Engineer: The target is a DUF3060 domain-containing protein from Pseudomonadaceae: MPKFPLAGALLALTLAPLAQAEPVSIDGVGLTRDVPCQGQDVAITGSANHIRLTGTCGAVTVYGSEHQVSLEQGGALSVSGIQNQVTAGRVERLEVDTAKNRVQAALEGRAPNHAQLAVSGADHNLELVFKGPAVVNLSGADNQLRWSGSEPLMTVQGVDNRIERQP

The starting minibinder is: DDDDDLEEIFEIFRMMFREAADENPDNPREGMKELHKAFKGMQRQIEEDRDEFSDEELKKLYKTLIEEFAEFHDEFERLMAKMQQ

The predicted pose of the binder on its target:
């Protein structure tokens, strides 16, 4: 019998939780907001909101119309709706759908995962830099993708989509 | 005949967006998310049936889908603005 059994393994201190803060929801029309991210997810809904996200966000979703959104870094960025304008310094995944969205971003996967781009809908204008391996799935009508950096694996469907490599 | 087929599809678009909007009639945040989900579902169907449409018809389908989406989105935008007062 060991003589030291009773010293306190009593602390049920759990491993520190993941460093995720509470999600941020911005719901409105014509709001202006600055959000310093420290890993939290951000959801923007409505129309004509002007949102500046600094730091490193988790998943960022933009739902609605005529939003102007900037973010420095994030995991996944989803832009849904009409005539949104979004710039992102670096994200791991980008999804753009519905119509007439303008997005400028750098895409960089997190090894061993490739960066991902999914485009659907119509009349989007995307200017992207691929910083490493990436997979692109583009469908819809009259979309324009201008890209530079690493050449992605592309699947293109639909009609009158234009894809142009930049120097 | 082709016009009749497209008209039936356009009516389906309106019905699907109406159904999505009615899921959360007083919650603009969730309503807009449901409209987006409906749009993605209908676009996937269009692309799965791509071979049944000419290029011109495909463009008309996307144009109408976007116009119908915008009408329902405008309804939620107005509700959201009213709630902000």

Analyst: All structures and binding outcomes here are computational predictions, not measurements.

Engineer: Would the binder lose grip with E47Y and I66M?

Analyst: Yes, its predicted grip loosens sharply. Originally, E47 on helix 2 rests against target S139, and I66 on helix 3 against target A99. The variant has no reliable pose, so contacts cannot explain the loss.

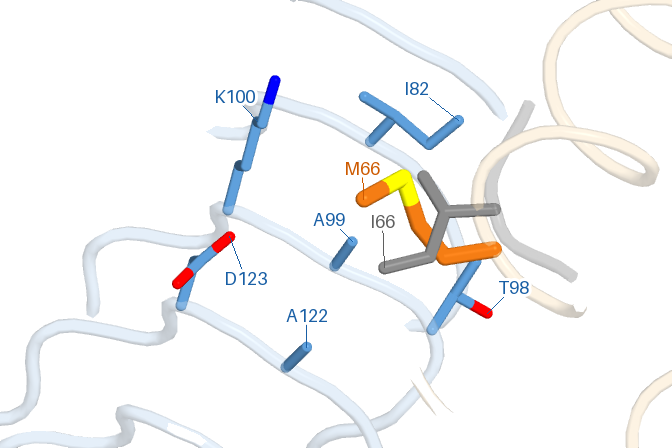
I66M near target T98, A99 and K100, with the old side chain gray, the new orange and target residues blue. Only one of the repeated predictions is pictured each time, with dashes for its possible hydrogen bonds; the text goes by what most predictions agree on, which may be fewer bonds.

Engineer: Are K59R and Y62H an improvement or a regression?

Analyst: A predicted regression. K59 forms salt bridges with target D142 and D160; arginine keeps only the second. Y62 covers target G121, A122, G140 and A141, while the smaller histidine covers only the last two. Either loss could matter.

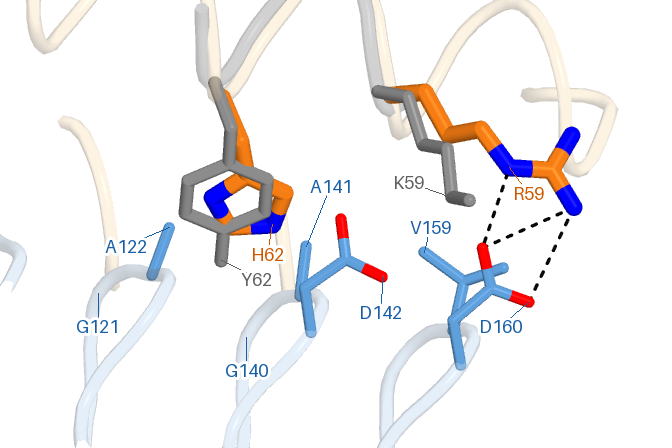
Y62H and K59R with target G121, A122, D142 and D160.

Engineer: Imagine F39L, Q43T and E77L together. How would affinity compare?

Analyst: Lower than the reference, by prediction. Leucine preserves F39's contact with target T98, but Q43 and E77 give up hydrogen bonds to target S139 and S47 respectively. Those serines may prefer polar partners that can reach them.

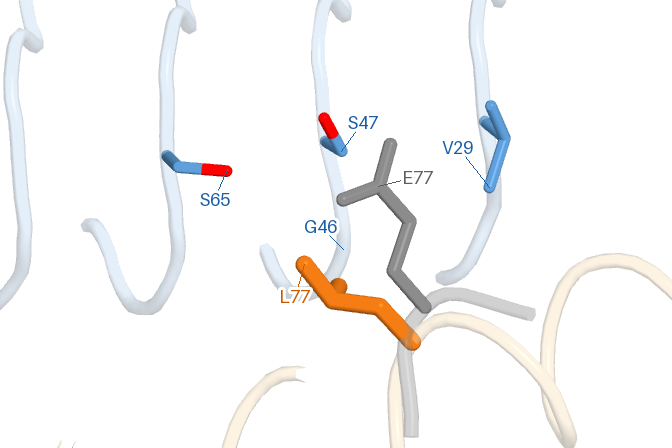
E77L with target G46, S47 and S65.

Engineer: Would M32R, E47L and Y62F loosen the grip?

Analyst: Yes, greatly, in the model. R32 trades methionine's packing on target T45 and G46 for a salt bridge with target D27. L47 only grazes the target, and F62, lacking tyrosine's hydroxyl, loses target A122. A new charge pair is no guarantee of a net gain.

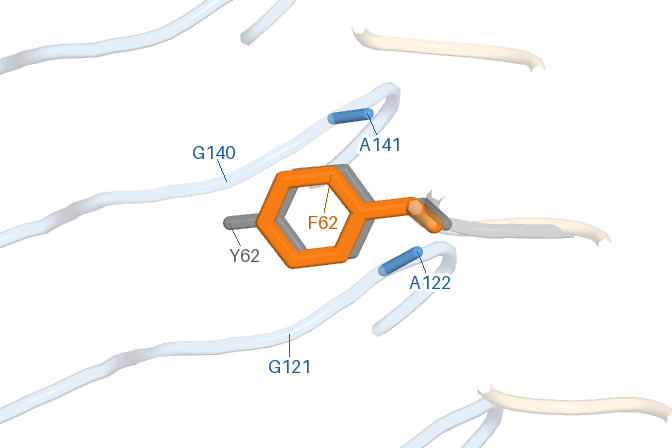
Y62F with target G121, A122, G140 and A141.

Engineer: Do Q43D and A70E improve on the reference?

Analyst: Yes, a predicted improvement, and both carry forward. D43 swaps glutamine's bond to target S139 for hydrogen bonds to target S120 and the G121 backbone, good partners for a carboxylate. E70 packs against target I82, which alanine hardly reached. Binder K40 also gains a salt bridge with target D97. Neither edit can be credited alone.

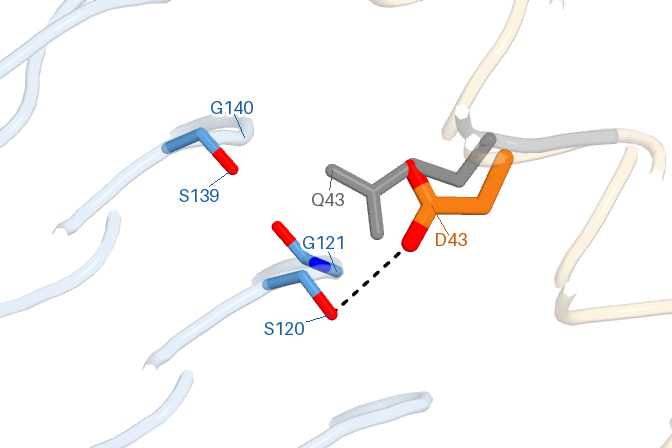
Q43D with target S120, G121 and S139.

Engineer: How would affinity compare with D43N and Y62R?

Analyst: Predicted affinity is far lower. Asparagine matches aspartate's size yet loses both hydrogen bonds, hinting that charge matters here. R62 gives up target G121 and A122, and binder L58 loses its packing on target G158 and V159.

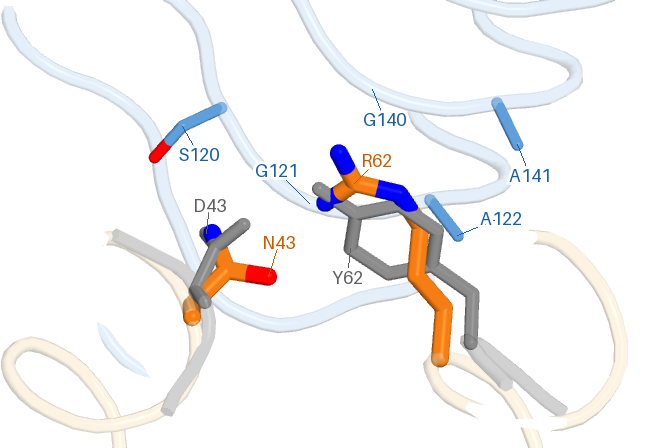
Y62R and D43N with target S120, G121 and A122.

Engineer: Would D43T and E77N cost grip?

Analyst: Yes, the modelled grip loosens. T43 scarcely reaches target S120. In the reference, E77 rests on target S47 and hydrogen-bonds to target S65; the shorter asparagine only brushes them. Polarity alone seems insufficient without reach.

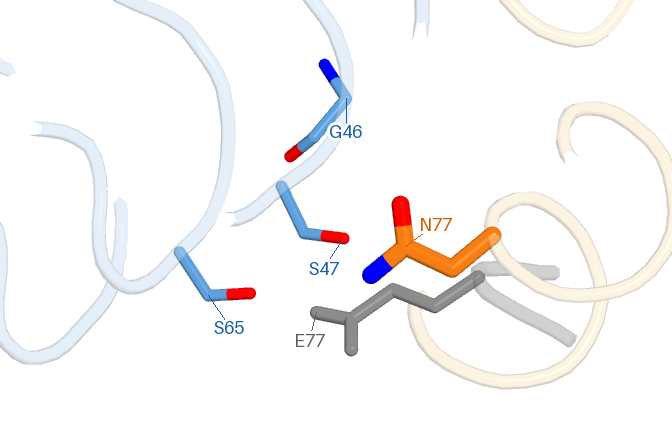
E77N with target G46, S47 and S65.

Engineer: Are D43L and Y62F a step forward or back?

Analyst: A large predicted step back. L43 packs on target S120 and G121, but its side chain cannot hydrogen-bond, and F62 again loses target A122. Greasy contact may be a poor substitute for polar groups here.

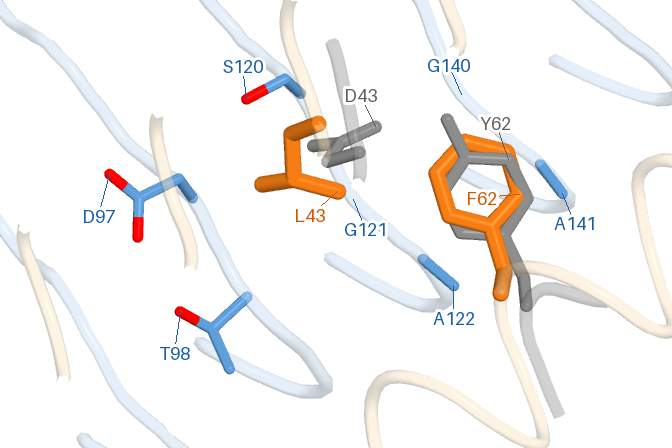
Y62F and D43L with target S120, G121 and A122.

Engineer: Imagine a version differing only by H73V and A81I. What happens to affinity?

Analyst: It is predicted to fall. H73 lies against target G64, whereas valine merely skims target S65, perhaps being too short. I81 touches target V29 just as alanine did, so its bulk finds no new partner.

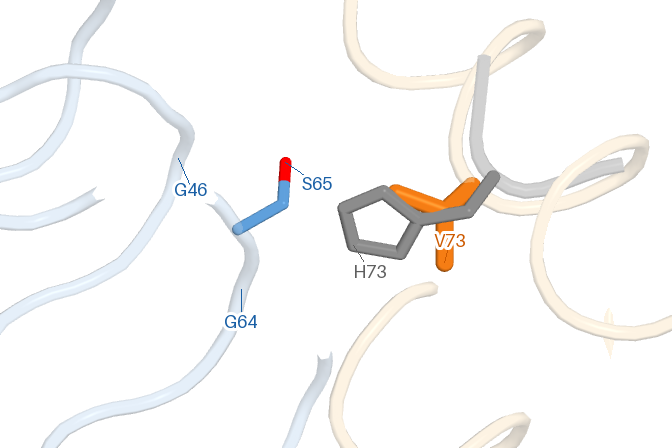
H73V with target G46, G64 and S65.

Engineer: Would the binder lose grip with K40A and K59L?

Analyst: Yes, the predicted loss is large. K40's salt bridges with target E95 and D97 vanish, as do K59's with target D142 and D160. L59 retains only target V159. Both acidic patches lose their countercharge, the likely cause.

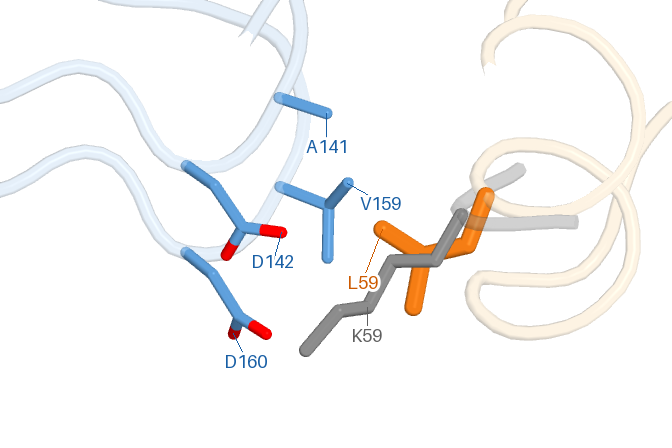
K59L with target D142, V159 and D160.

Engineer: Are K33I and E47M an improvement or a regression?

Analyst: A predicted improvement, and both join the reference. I33 packs on target Y63 as lysine did, but without the charge. E47 touched only target S139; methionine also spreads across G140, Q157 and G158. Its flexible, unbranched chain may suit this shallow surface, since the earlier tyrosine and leucine variants fared badly, though all had accompanying edits.

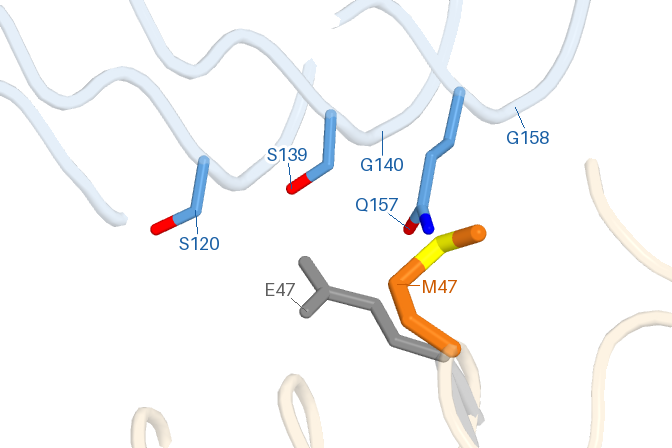
E47M with target S139, G140, Q157 and G158.

Engineer: How would affinity compare with R29Q and I66F?

Analyst: It is expected to be lower. Q29 still touches target D27 and T45 but loses arginine's salt bridge with D27. F66 extends beyond target A99 to I82 and K100, so wider contact does not rescue the pair.

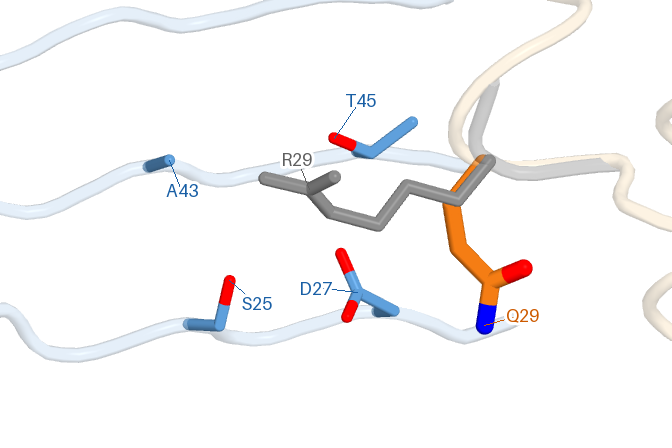
R29Q with target S25, D27 and T45.

Engineer: Would D2F, M32I and H36I loosen the grip?

Analyst: No, the predicted grip tightens, and all three carry forward. Position 2, on helix 1, has no stable target contact either way. I32 adds target T45 to methionine's contact with G46, and I36 keeps histidine's partners, target Y63 and S80. Binder E77's hydrogen bond moves from target S65 to S47. Firmer nonpolar packing around the tyrosine is plausible, but no edit is isolated.

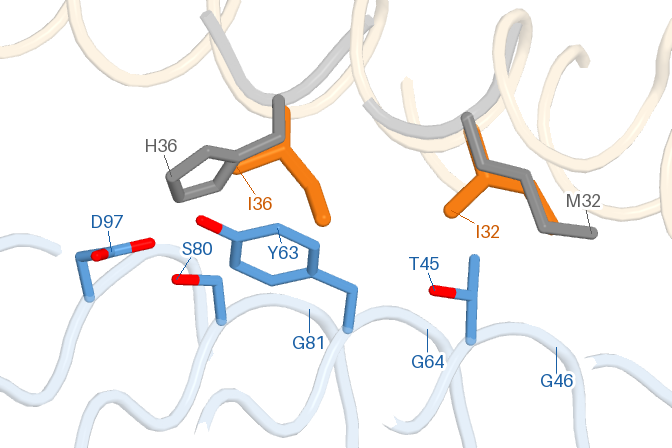
H36I and M32I with target T45, G46, Y63 and S80.

Engineer: Do R44A, L58V and H73L improve or regress?

Analyst: Neither; predicted binding is on par, so the reference stays. Position 44 makes no lasting target contact. V58 keeps target V159 but loses G158, and L73 keeps target G64 but loses S65. Holding G64, which valine at 73 did not, may be enough.

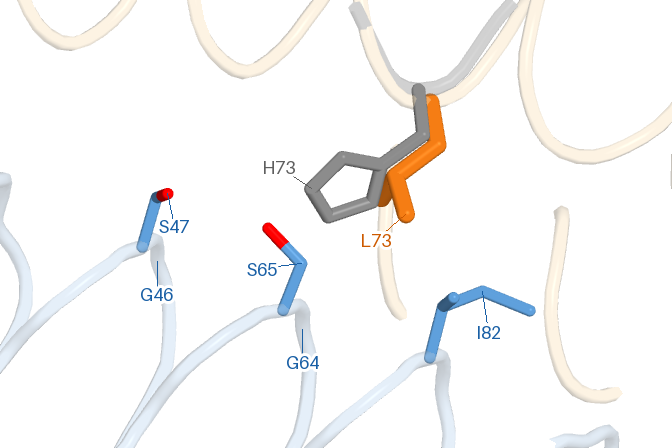
H73L with target G64 and S65.

Engineer: Imagine R29T, F39L and K59H. How would affinity compare?

Analyst: Far lower in the prediction, and the pose shifts. T29 loses the salt bridge with target D27, and L39 hardly meets target T98. H59 hydrogen-bonds to target D142 and D160, but mostly neutral histidine probably cannot replace lysine's charge.

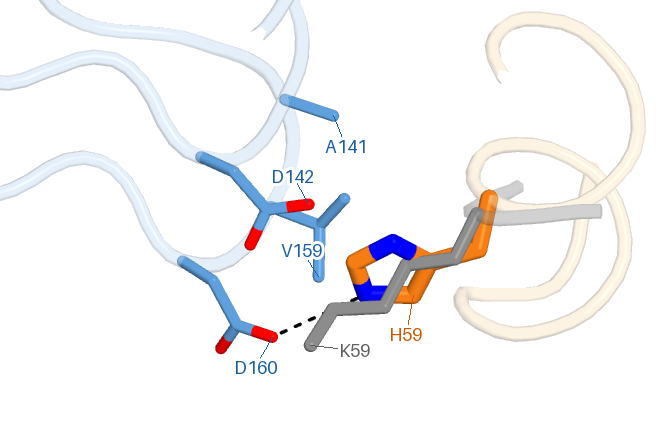
K59H with target D142, V159 and D160.

Engineer: Would R29A and E48A cost grip?

Analyst: Yes, heavily, by prediction. A29 still touches target D27 and T45, without the salt bridge. Position 48 has no steady target contact before or after, so losing arginine is the likelier cause, consistent with the glutamine and threonine variants.

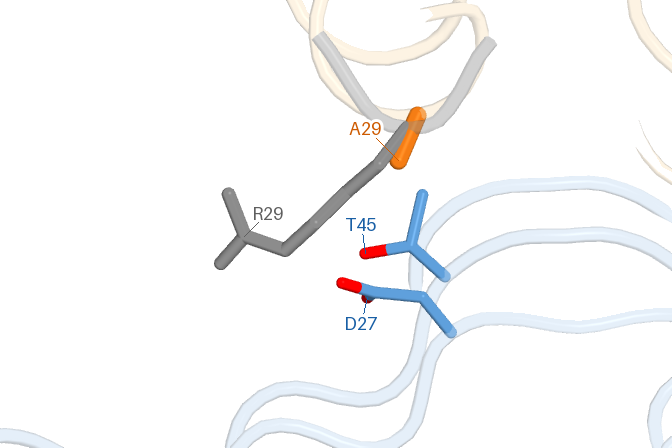
R29A with target D27 and T45, the old binder overlaid on the new pose.

Engineer: Are A21R and E52N an improvement or a regression?

Analyst: Neither; they are predicted to perform on par, and the reference stays. Neither position, on helices 1 and 2 respectively, engages the target before or after. Binder M47 loses contact with target G140, apparently at little cost.

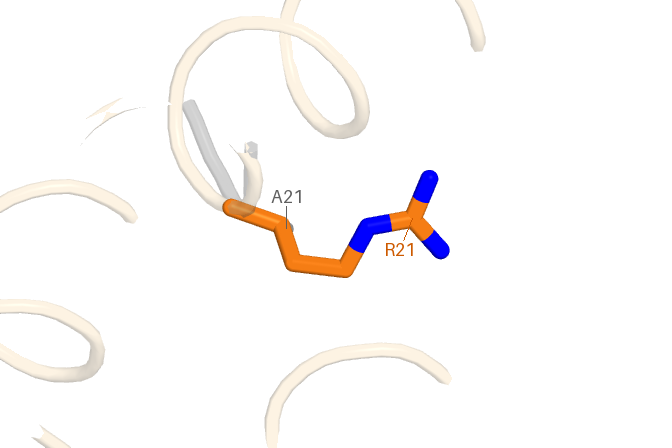
A21R, with no target residue close enough to draw.

Engineer: Which design is best overall?

Analyst: The one combining D2F, M32I, K33I, H36I, Q43D, E47M and A70E: DFDDDLEEIFEIFRMMFREAADENPDNPREGIIELIKAFKGMDRQIMEDRDEFSDEELKKLYKTLIEEFEEFHDEFERLMAKMQQ

It is predicted to bind far better than the start, with a confidently modelled interface.

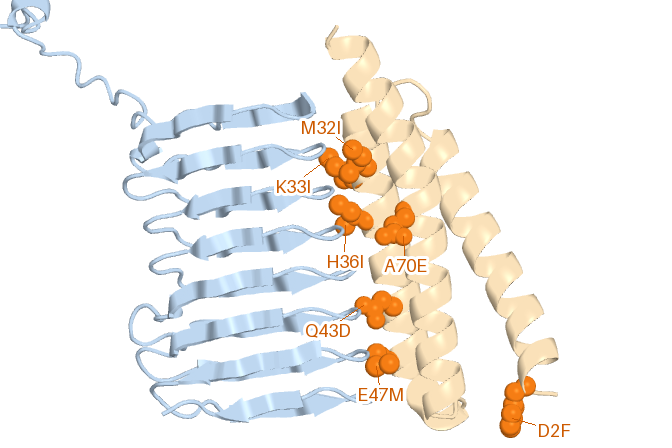
The final complex, target pale blue and binder pale orange, with changed side chains as orange spheres.

Engineer: What does this target want from a binder?

Analyst: The predictions favor two helices laid across its strands and loops, with positive charges facing its acids: R29 at target D27, K40 at E95 and D97, and K59 at D142 and D160. They favor aspartate at 43 for target S120 and G121, and glutamate at 77 for target S47. E70 also pairs with target K100 in the final model.

For packing, they favor isoleucines at binder 32, 33 and 36 around target T45, G46 and Y63, flexible methionine at 47, and tyrosine at 62 over the target's glycine and alanine loops. Binder F39, I66, F69 and M80 add nonpolar contact, while 58 and 73 tolerate some change.

Since the edits came in groups, single-position preferences remain inferences. Still, the predictions argue against removing those positive charges, replacing Y62 or D43, shortening the side chain at 77, or adding bulk merely to touch more surface.